# Swapping side chains on a nanobody against a YCII-related protein

The target was a YCII-related domain-containing protein from Nitrososphaerota, and the sequence used may be just one domain of it. The site was a helical stretch of its surface, approached by the CDR2 and CDR3 loops of a 125-residue nanobody. Nothing here was measured: every structure and outcome is a computed prediction.

Target sequence: MPEYLVLSILVVDREKSAPYREAHLAYLTQLKKEGRLQMAGRFSDGTGGMYILTVNSLEEAEQMAKNDPYHANHLRRFTITGWERRL

Starting nanobody: QVQLVESGGGSVQAGGSLRLSCAASGTTLSDNVVGWFRQAPGKEREGVAALWNKARFKYYADSVKGRFTVSLDNAKNTVYLQMNSLKPEDTALYYCAAVTKIPPNFLDPDFYDYWGQGTQVTVSA

Modelled complex:
């Protein structure tokens, strides 16, 4: 199944996004339980994070990323690229 | 004018099942986050389940995971709460609520804008 890297970057002060962390983690946890999220993490500099989706198409990955509470509430901006695991 | 009307409450013995309904007018529930909340006498209202239909996302309180299921019938503009393996601790007045903005916490009643009147669920030992 194809994999897609979602890069998720803060576009507001961290204080505005902080209350949404619980909803964000609940959403990603559900995706992981469904086998549609391989890994997720935050950047150590606090600017955002990334996660890897396993879905059938770019369109599906885009819809899934749009539904992240951080993105749906305009607290982060995201980009998506297909990627192939090498190591 | 948004209205939510719950139904399906009643009395049941422990281990039994009930299905609650939340019918909406004035809004389309598939465009909302819909929550089910409950309040037992002398206790604060607590979140039980939430459905964010656009994201195909369902979220449950730990106390009801595996026993309760939330679902949507788009044609009837109605959200259901299927409650199985009911316990006396589930006795409460159950409310549905809706909000169009994605809440920071799906089970926090303070983030929901529209509320029904509630339907009583009583589970006897």
């Amino acid at each position: 199944m194809p994999e897609y890297l979602v890069l998720s970057i803060l576009v507001v002060d961290r204080e505005k996004s902080a209350p949404y962390r619980e909803a964000h983690l609940a959403y990603l946890t559900q995706l992981k339980k469904e086998g549609r999220l391989q890994m997720a993490g935050r950047f150590s500099d606090g600017t955002g994070g990334m996660y890897i989706l396993t879905v059938n198409s770019l369109e599906e990955a885009e819809q899934m990323a749009k539904n992240d509470p951080y993105h749906a509430n305009h607290l982060r901006r995201f980009t998506i690229t297909g990627w192939e695991r090498r190591l | 004018q948004v209205q939510l009307v719950e139904s399906g409450g009643g009395s049941v013995q422990a281990g039994g099942s009930l299905r609650l309904s939340c019918a909406a007018s004035g809004t389309t529930l598939s465009d909302n986050v819909v929550g089910w909340f409950r309040q037992a006498p002398g206790k604060e209202r607590e979140g039980v389940a939430a459905l964010w239909n656009k994201a195909r996302f369902k979220y449950y309180a730990d106390s009801v995971k595996g026993r309760f299921t939330v679902s949507l019938d788009n044609a009837k503009n109605t959200v259901y709460l299927q409650m199985n393996s009911l316990k006396p601790e589930d006795t409460a007045l159950y409310y549905c609520a809706a909000v169009t903005k994605i809440p920071p916490n799906f089970l926090d009643p303070d983030f929901y804008d529209y509320w029904g009147q509630g339907t009583q669920v009583t589970v006897s030992a």

Numbering runs sequentially along each chain, without an antibody scheme, and residues belong to the nanobody unless marked as the target's. Each step was compared with the baseline, the best design up to that point.

## Step 1: Ile102→Pro + Pro103→Ala

This CDR3 pair was predicted to be very harmful. Ile102 had rested against target Pro69, while Pro103 grazed target Tyr20 and Ala23. The variant could not be placed reliably. Proline restricts the backbone, so moving it by one position may have reshaped the loop.

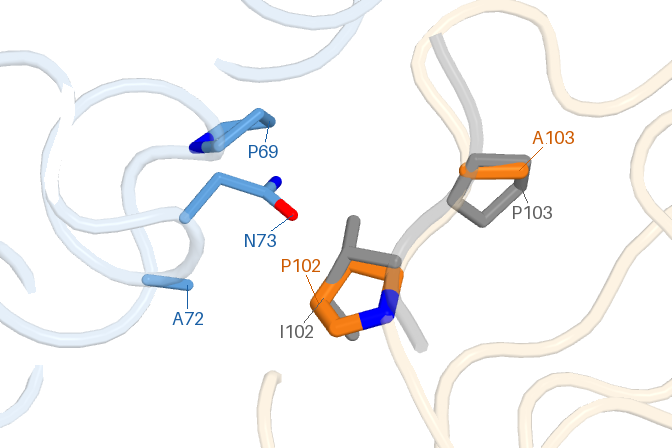
Ile102→Pro + Pro103→Ala overlaid on the baseline near target Pro69, Ala72 and Asn73, with old side chains gray, new ones orange and target residues blue. These views use one predicted model apiece and draw its polar contacts as dashes; the discussion ignores those that don't recur across predictions.

## Step 2: Asn53→Tyr + Lys54→Asp + Pro104→Tyr

Predicted affinity was much lower, and no dependable binding geometry emerged. In CDR2, Asn53 had lacked a steady partner, and Lys54 had made a backbone hydrogen bond to target Asn67. In CDR3, Pro104 had lain against target Pro19 and Tyr20, sharing a main-chain hydrogen bond with target Ala23. Tyrosine may have been too bulky there, though any of the swaps could have contributed.

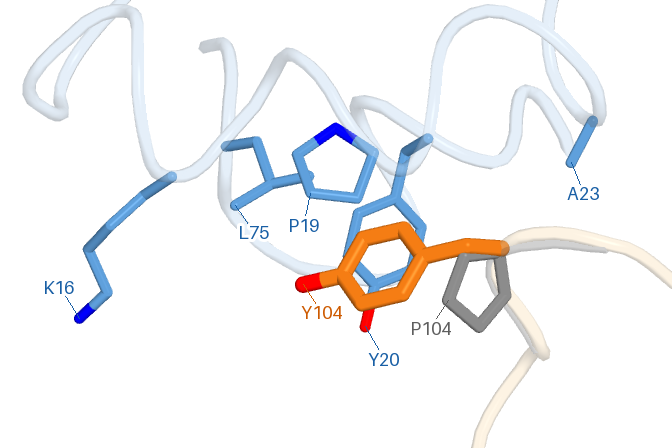
Pro104→Tyr overlaid on the baseline near target Pro19, Tyr20 and Ala23.

## Step 3: Phe57→Met + Phe106→Tyr

These swaps were predicted to weaken binding. Both kept their partners: target Ala26, Tyr27 and Gln30 for position 57, and target Ala23 for position 106. Elsewhere, Arg56 gained a salt bridge to target Glu34, but Trp52 lost target Ala72 and Pro104 lost its main-chain bond. Similar side chains had apparently been enough to disturb their neighbours.

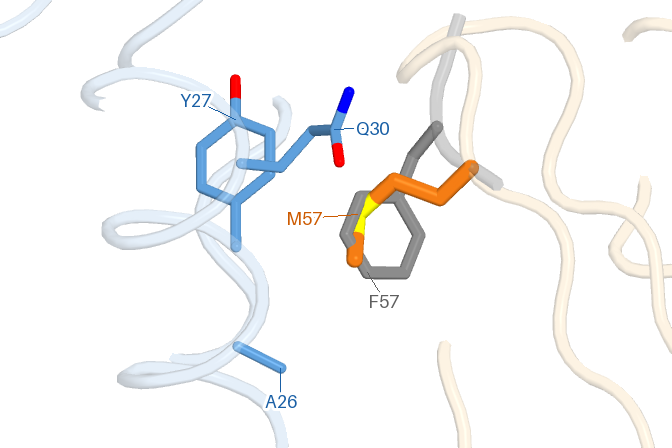
Phe57→Met beside target Ala26, Tyr27 and Gln30.

## Step 4: Ala55→Thr + Phe106→Thr

The two threonines were expected to reduce affinity sharply. Ala55 had sat against target Asn67 and Phe106 against target Ala23, but the variant's placement was uncertain. Threonine adds a branch to alanine and offers far less nonpolar surface than phenylalanine, so crowding and lost coverage were both plausible.

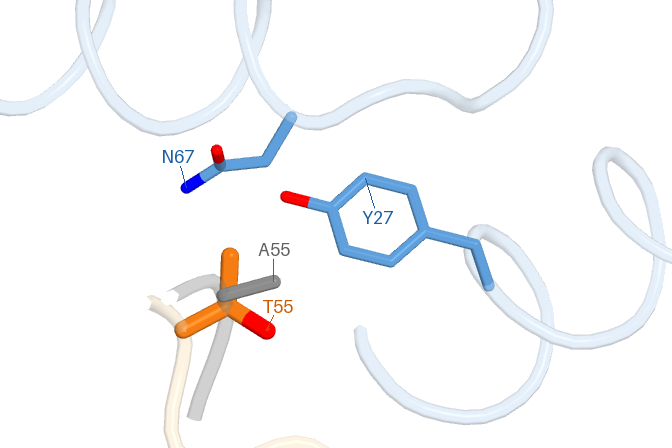
Ala55→Thr overlaid on the baseline near target Tyr27 and Asn67.

## Step 5: Phe57→Tyr + Pro104→Phe

This combination was predicted to be harmful. Phe57 had covered target Ala26, Tyr27 and Gln30, and Pro104 had met target Pro19 and Tyr20. No trustworthy model showed what replaced those contacts. The added hydroxyl may have lacked a partner, or CDR3 may have needed proline's rigidity.

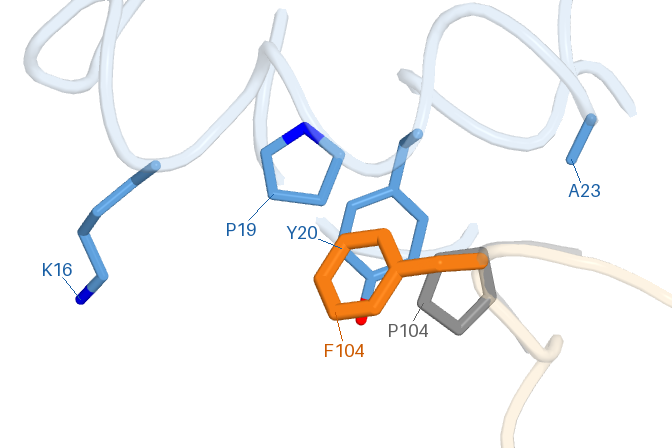
Pro104→Phe overlaid on the baseline near target Pro19, Tyr20 and Ala23.

## Step 6: Lys54→Leu + Arg56→Lys + Ile102→Val

The trio was predicted to strengthen binding, and it became the baseline. Val102, one carbon smaller than isoleucine, kept target Pro69 and added a backbone hydrogen bond to target Asn73. Lys56 made another to target Gln30, where arginine had had no steady contact. Leu54 gave up the bond to target Asn67 and only brushed it. The new backbone bonds suggested a closer fit, but no single swap could be credited.

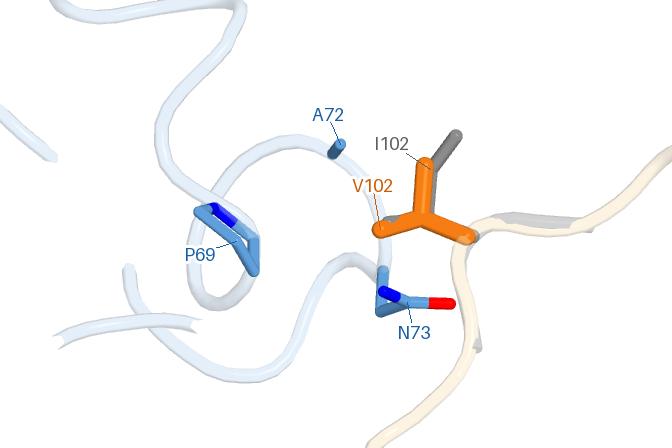
Ile102→Val beside target Pro69, Ala72 and Asn73.

## Step 7: Lys58→Ser + Phe106→Tyr

Predicted affinity was lower with this pair. Lys58 had made a backbone hydrogen bond to target Gln30, which serine scarcely reached. Tyr106 stayed against target Ala23, but Pro104 lost its main-chain bond to that residue and Asn105 lost a hydrogen bond to target Glu22. The Pro104 bond had also vanished in step 3, hinting that the extra hydroxyl nudged CDR3.

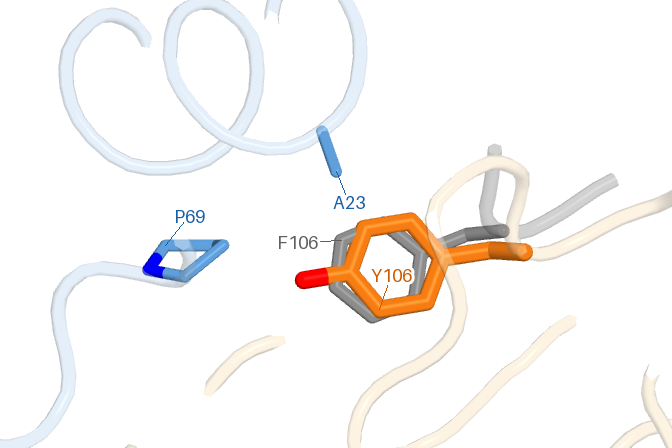
Phe106→Tyr beside target Ala23 and Pro69.

## Step 8: Trp52→Met + Tyr59→Lys + Pro104→Tyr

Together these were predicted to weaken binding greatly. Trp52 had spanned target Asn67, Pro69 and Ala72, Tyr59 had touched target Ala26, and Pro104 had met target Pro19 and Tyr20. With both loops altered, the model found no convincing arrangement, leaving the cause unresolved.

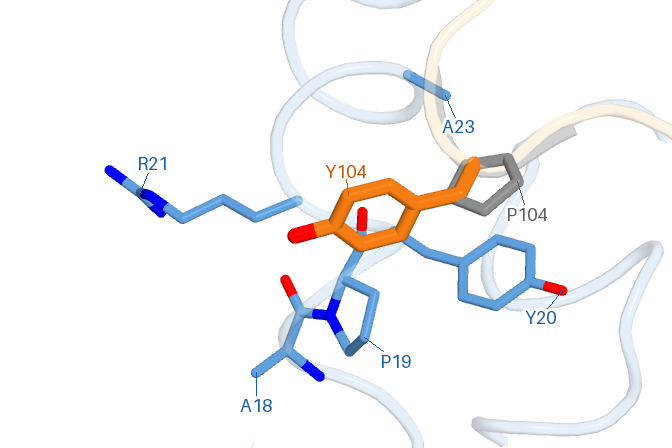
Pro104→Tyr overlaid on the baseline near target Pro19, Tyr20 and Ala23.

## Step 9: Phe57→Ile + Tyr59→Val

This CDR2 pair was predicted to be severely harmful, with no reliable complex to inspect. Both rings had covered target Ala26, and Phe57 had also reached target Tyr27 and Gln30. Shorter, branched side chains probably could not cover the same stretch of helix, despite being hydrophobic.

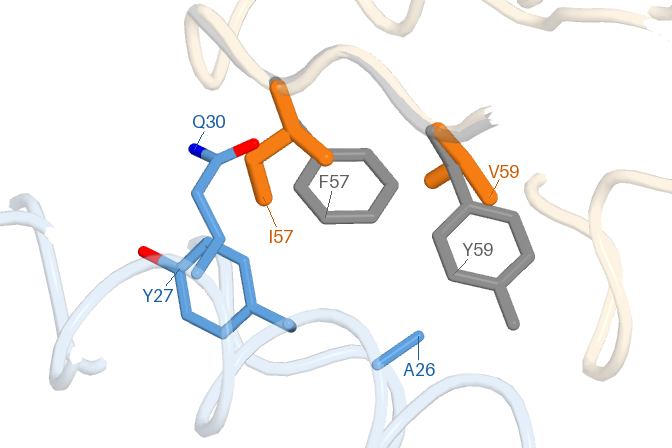
Phe57→Ile + Tyr59→Val overlaid on the baseline near target Ala26, Tyr27 and Gln30.

## Step 10: Lys101→Asp + Val102→Ile + Pro104→Tyr

These CDR3 swaps were expected to reduce affinity greatly, and the docking became uncertain. Lys101 had only skimmed target Tyr20 and Asn73, while Val102 and Pro104 had held the loop against target Pro69, Pro19 and Tyr20. Isoleucine had been compatible with the starting complex, so suspicion fell more on the charge reversal or the tyrosine.

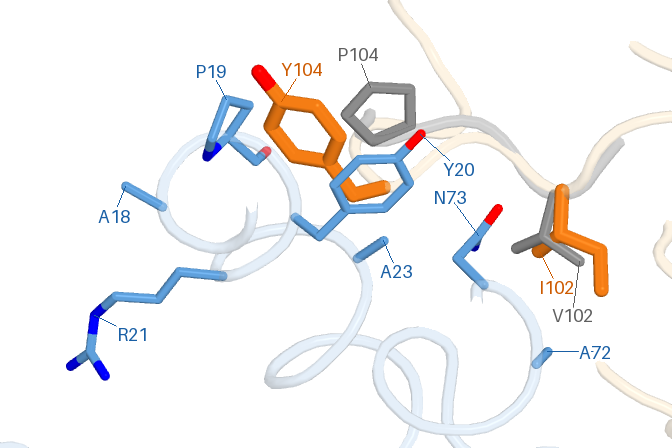
Pro104→Tyr + Val102→Ile overlaid on the baseline near target Pro19, Tyr20, Ala72 and Asn73.

## Step 11: Trp52→Met + Thr100→Lys

This pair was predicted to be helpful and was carried forward. Flexible Met52 kept target Asn67 and traded target Pro69 and Ala72 for Tyr27. Position 100 had no steady contact before or after. Ala55 also reached target Tyr27, and both Ala55 and Lys56 gained backbone hydrogen bonds to target Arg36. Those gains may have outweighed losses at target Pro19, Ala26 and Gln30. The methionine alone evidently did not explain step 8.

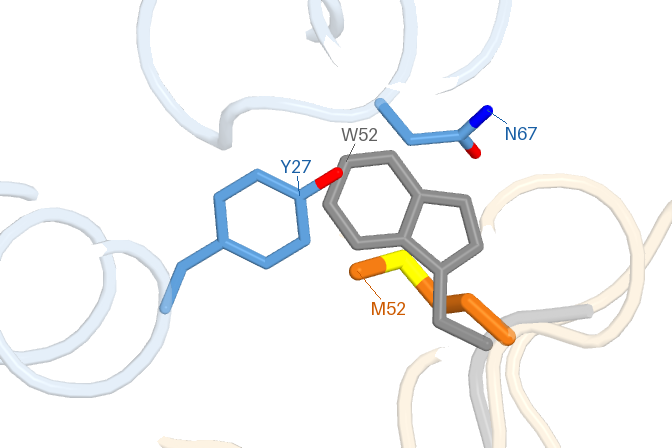
Trp52→Met beside target Tyr27 and Asn67, with the old binder overlaid on the new pose.

## Step 12: Val102→Arg + Phe106→Leu

Predicted affinity was far lower, and the nanobody had no well-defined position. Val102 had nestled against target Pro69 and Ala72 while bonding to target Asn73, and Phe106 had bridged target Ala23 and Pro69. A long, charged arginine probably suited this compact, largely nonpolar spot poorly, and leucine offered less reach than the ring.

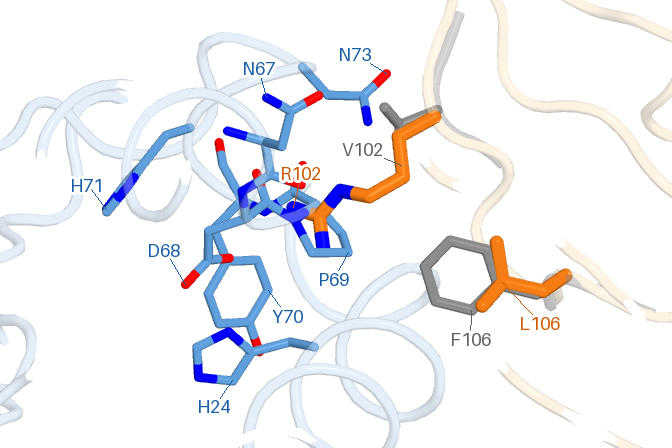
Val102→Arg + Phe106→Leu overlaid on the baseline near target Asn67, Pro69 and Asn73.

## Step 13: Phe57→Tyr + Lys101→Arg

These swaps were predicted to be very harmful. The nanobody docked differently: position 57 left target Tyr27 and Gln30 for target Asn67, Pro69 and Ala72, hydrogen-bonding to the backbone of the first. Position 101 left target Asn73 and ended up near target Arg36, where like charges would be expected to repel. Chemically modest swaps had thus accompanied a major rearrangement.

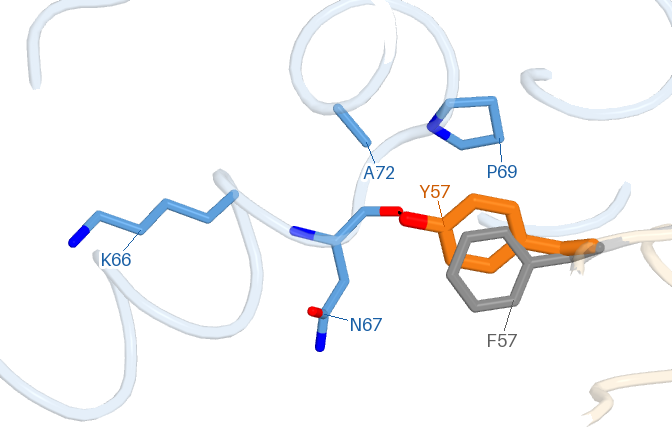
Phe57→Tyr beside target Asn67, Pro69 and Ala72, with the old binder overlaid on the new pose.

## Step 14: Leu54→Asn + Lys58→Asn + Pro104→Tyr

This set was expected to reduce affinity. In another docking arrangement, Tyr104 left target Tyr20 for target Glu60 and Met64, with hydrogen bonds to target Glu60 and Asn67. Position 54 exchanged faint contacts with target Gln63 and Asn67 for a hydrogen bond to target Gln30, which position 58 no longer grazed. The new bonds apparently did not compensate for the original fit.

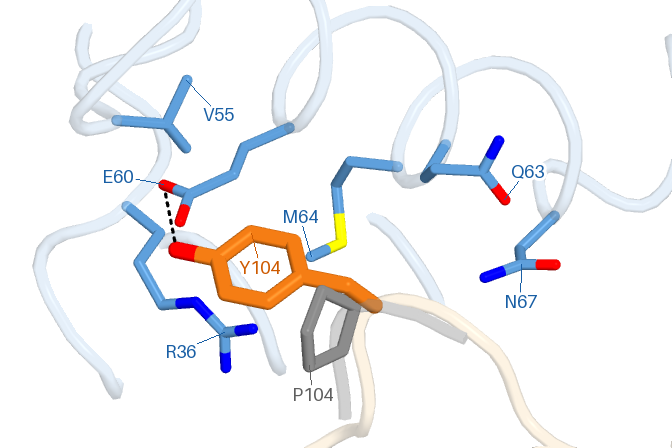
Pro104→Tyr beside target Glu60, Met64 and Asn67, with the old binder overlaid on the new pose.

## Step 15: Met52→Trp + Tyr59→Arg

The pair was expected to enhance affinity and became the baseline. Arg59 replaced tyrosine's contact with target Ala26 by a salt bridge to target Glu22. The nanobody shifted, and the restored Trp52 spanned target Ala23, Tyr27 and Pro69, where methionine had met target Tyr27 and Asn67. Leu54 settled against those last two, while the bonds to target Arg36 disappeared. A broad ring and a complementary charge plausibly worked together, though neither was tested alone.

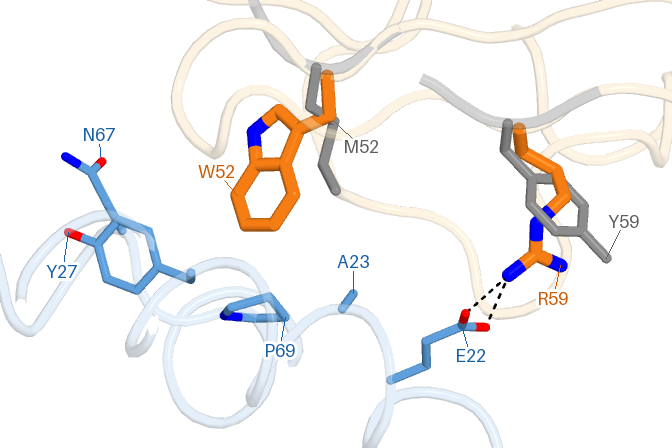
Met52→Trp + Tyr59→Arg beside target Glu22, Ala23, Tyr27 and Pro69, with the old binder overlaid on the new pose.

## Step 16: Lys101→Pro + Pro104→Asp + Phe106→Trp

These changes were predicted to weaken binding substantially. Pro101 leaned on target Ala72, which lysine had only brushed. Asp104 retained target Pro19 and Tyr20, but set a charge against nonpolar rings, a likely cost. Trp106, despite its size, hardly reached target Ala23, which phenylalanine had covered.

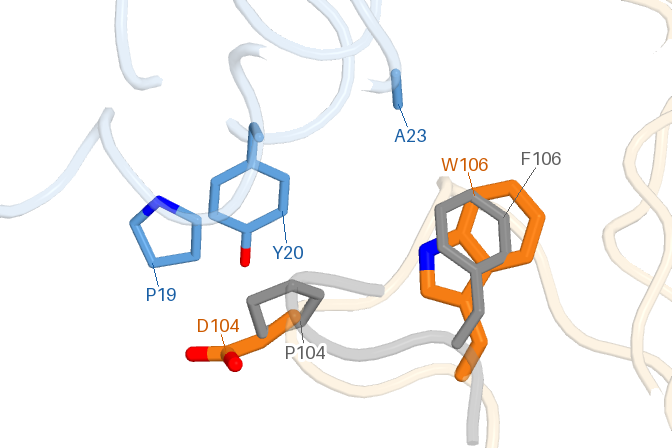
Pro104→Asp + Phe106→Trp beside target Pro19, Tyr20 and Ala23.

## Step 17: Leu54→Ile + Phe106→Trp

Predicted affinity was lower after these swaps. Ile54 kept target Tyr27 but lost target Asn67, perhaps because it branches closer to the backbone than leucine. Trp106 retained target Ala23 here, yet its larger ring found no additional partner.

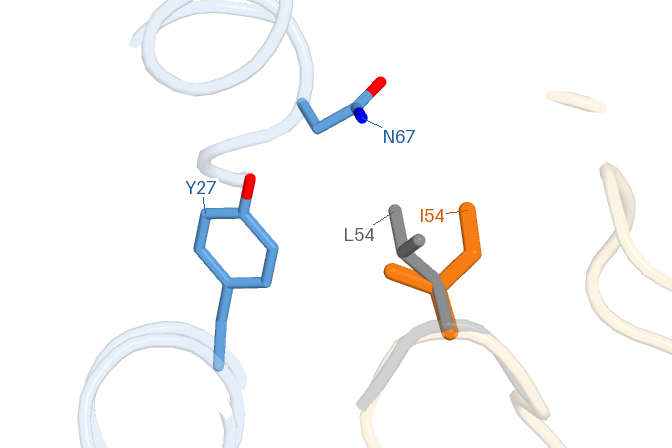
Leu54→Ile beside target Tyr27 and Asn67.

## Step 18: Trp52→Ile + Phe57→Val

This pair was predicted to be highly harmful. Trp52 had bridged target Ala23, Tyr27 and Pro69, while Phe57 had lain along target Glu22 and Ala26. The variant could not be docked with any certainty. As in step 9, replacing two rings with short, branched side chains probably removed too much contact surface.

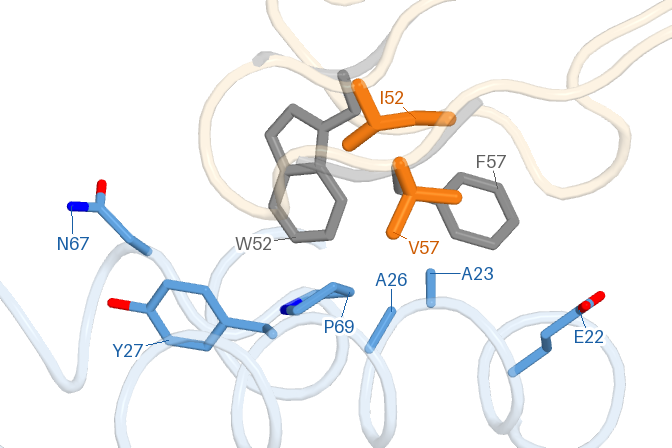
Trp52→Ile + Phe57→Val overlaid on the baseline near target Glu22, Ala23, Ala26, Tyr27 and Pro69.

## Step 19: Arg59→Lys + Pro104→Leu

The swaps were expected to reduce affinity markedly. Lys59 preserved the salt bridge to target Glu22, and Leu104 kept target Pro19 and Tyr20 while adding a backbone hydrogen bond to the latter. The contacts did not explain the drop, although losing proline's rigidity was one possibility.

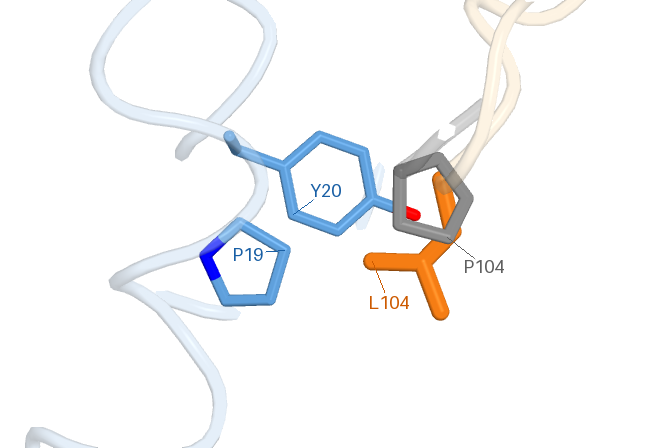
Pro104→Leu beside target Pro19 and Tyr20.

## The final design and what the target favors

The best design came from step 15, with far higher predicted affinity than the start and a confidently modelled interface. It carried Lys54→Leu + Arg56→Lys + Tyr59→Arg + Thr100→Lys + Ile102→Val.

Final nanobody: QVQLVESGGGSVQAGGSLRLSCAASGTTLSDNVVGWFRQAPGKEREGVAALWNLAKFKRYADSVKGRFTVSLDNAKNTVYLQMNSLKPEDTALYYCAAVKKVPPNFLDPDFYDYWGQGTQVTVSA

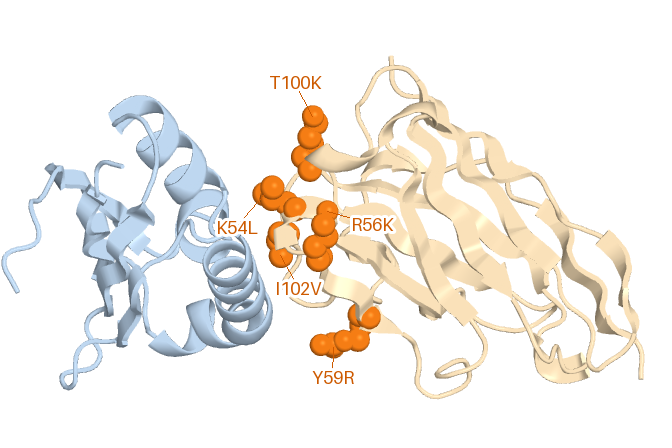
The final complex, with the target pale blue, the nanobody pale orange and side chains differing from the start as orange spheres.

Because swaps always came in groups, preferences at single positions remain inferences. In CDR2, the predictions favor broad nonpolar coverage: Trp52 across target Ala23, Tyr27 and Pro69, and Phe57 along target Glu22 and Ala26. Methionine was also workable at 52. Leu54 and small Ala55 fill in around target Tyr27, while Lys56 lies against target Gln30 and Arg59 supplies a positive charge for target Glu22.

In CDR3, the predictions favor compact Val102 by target Pro69 and Asn73, rigid Pro104 against target Pro19 and Tyr20, and Phe106 over target Ala23. Every variant that replaced Phe57, Pro104 or Phe106 had lower predicted affinity. The changes to avoid, on this computed evidence, are trading the CDR2 rings for short, branched side chains, putting charge at 102 or 104, and adding bulk or polarity at 104 or 106.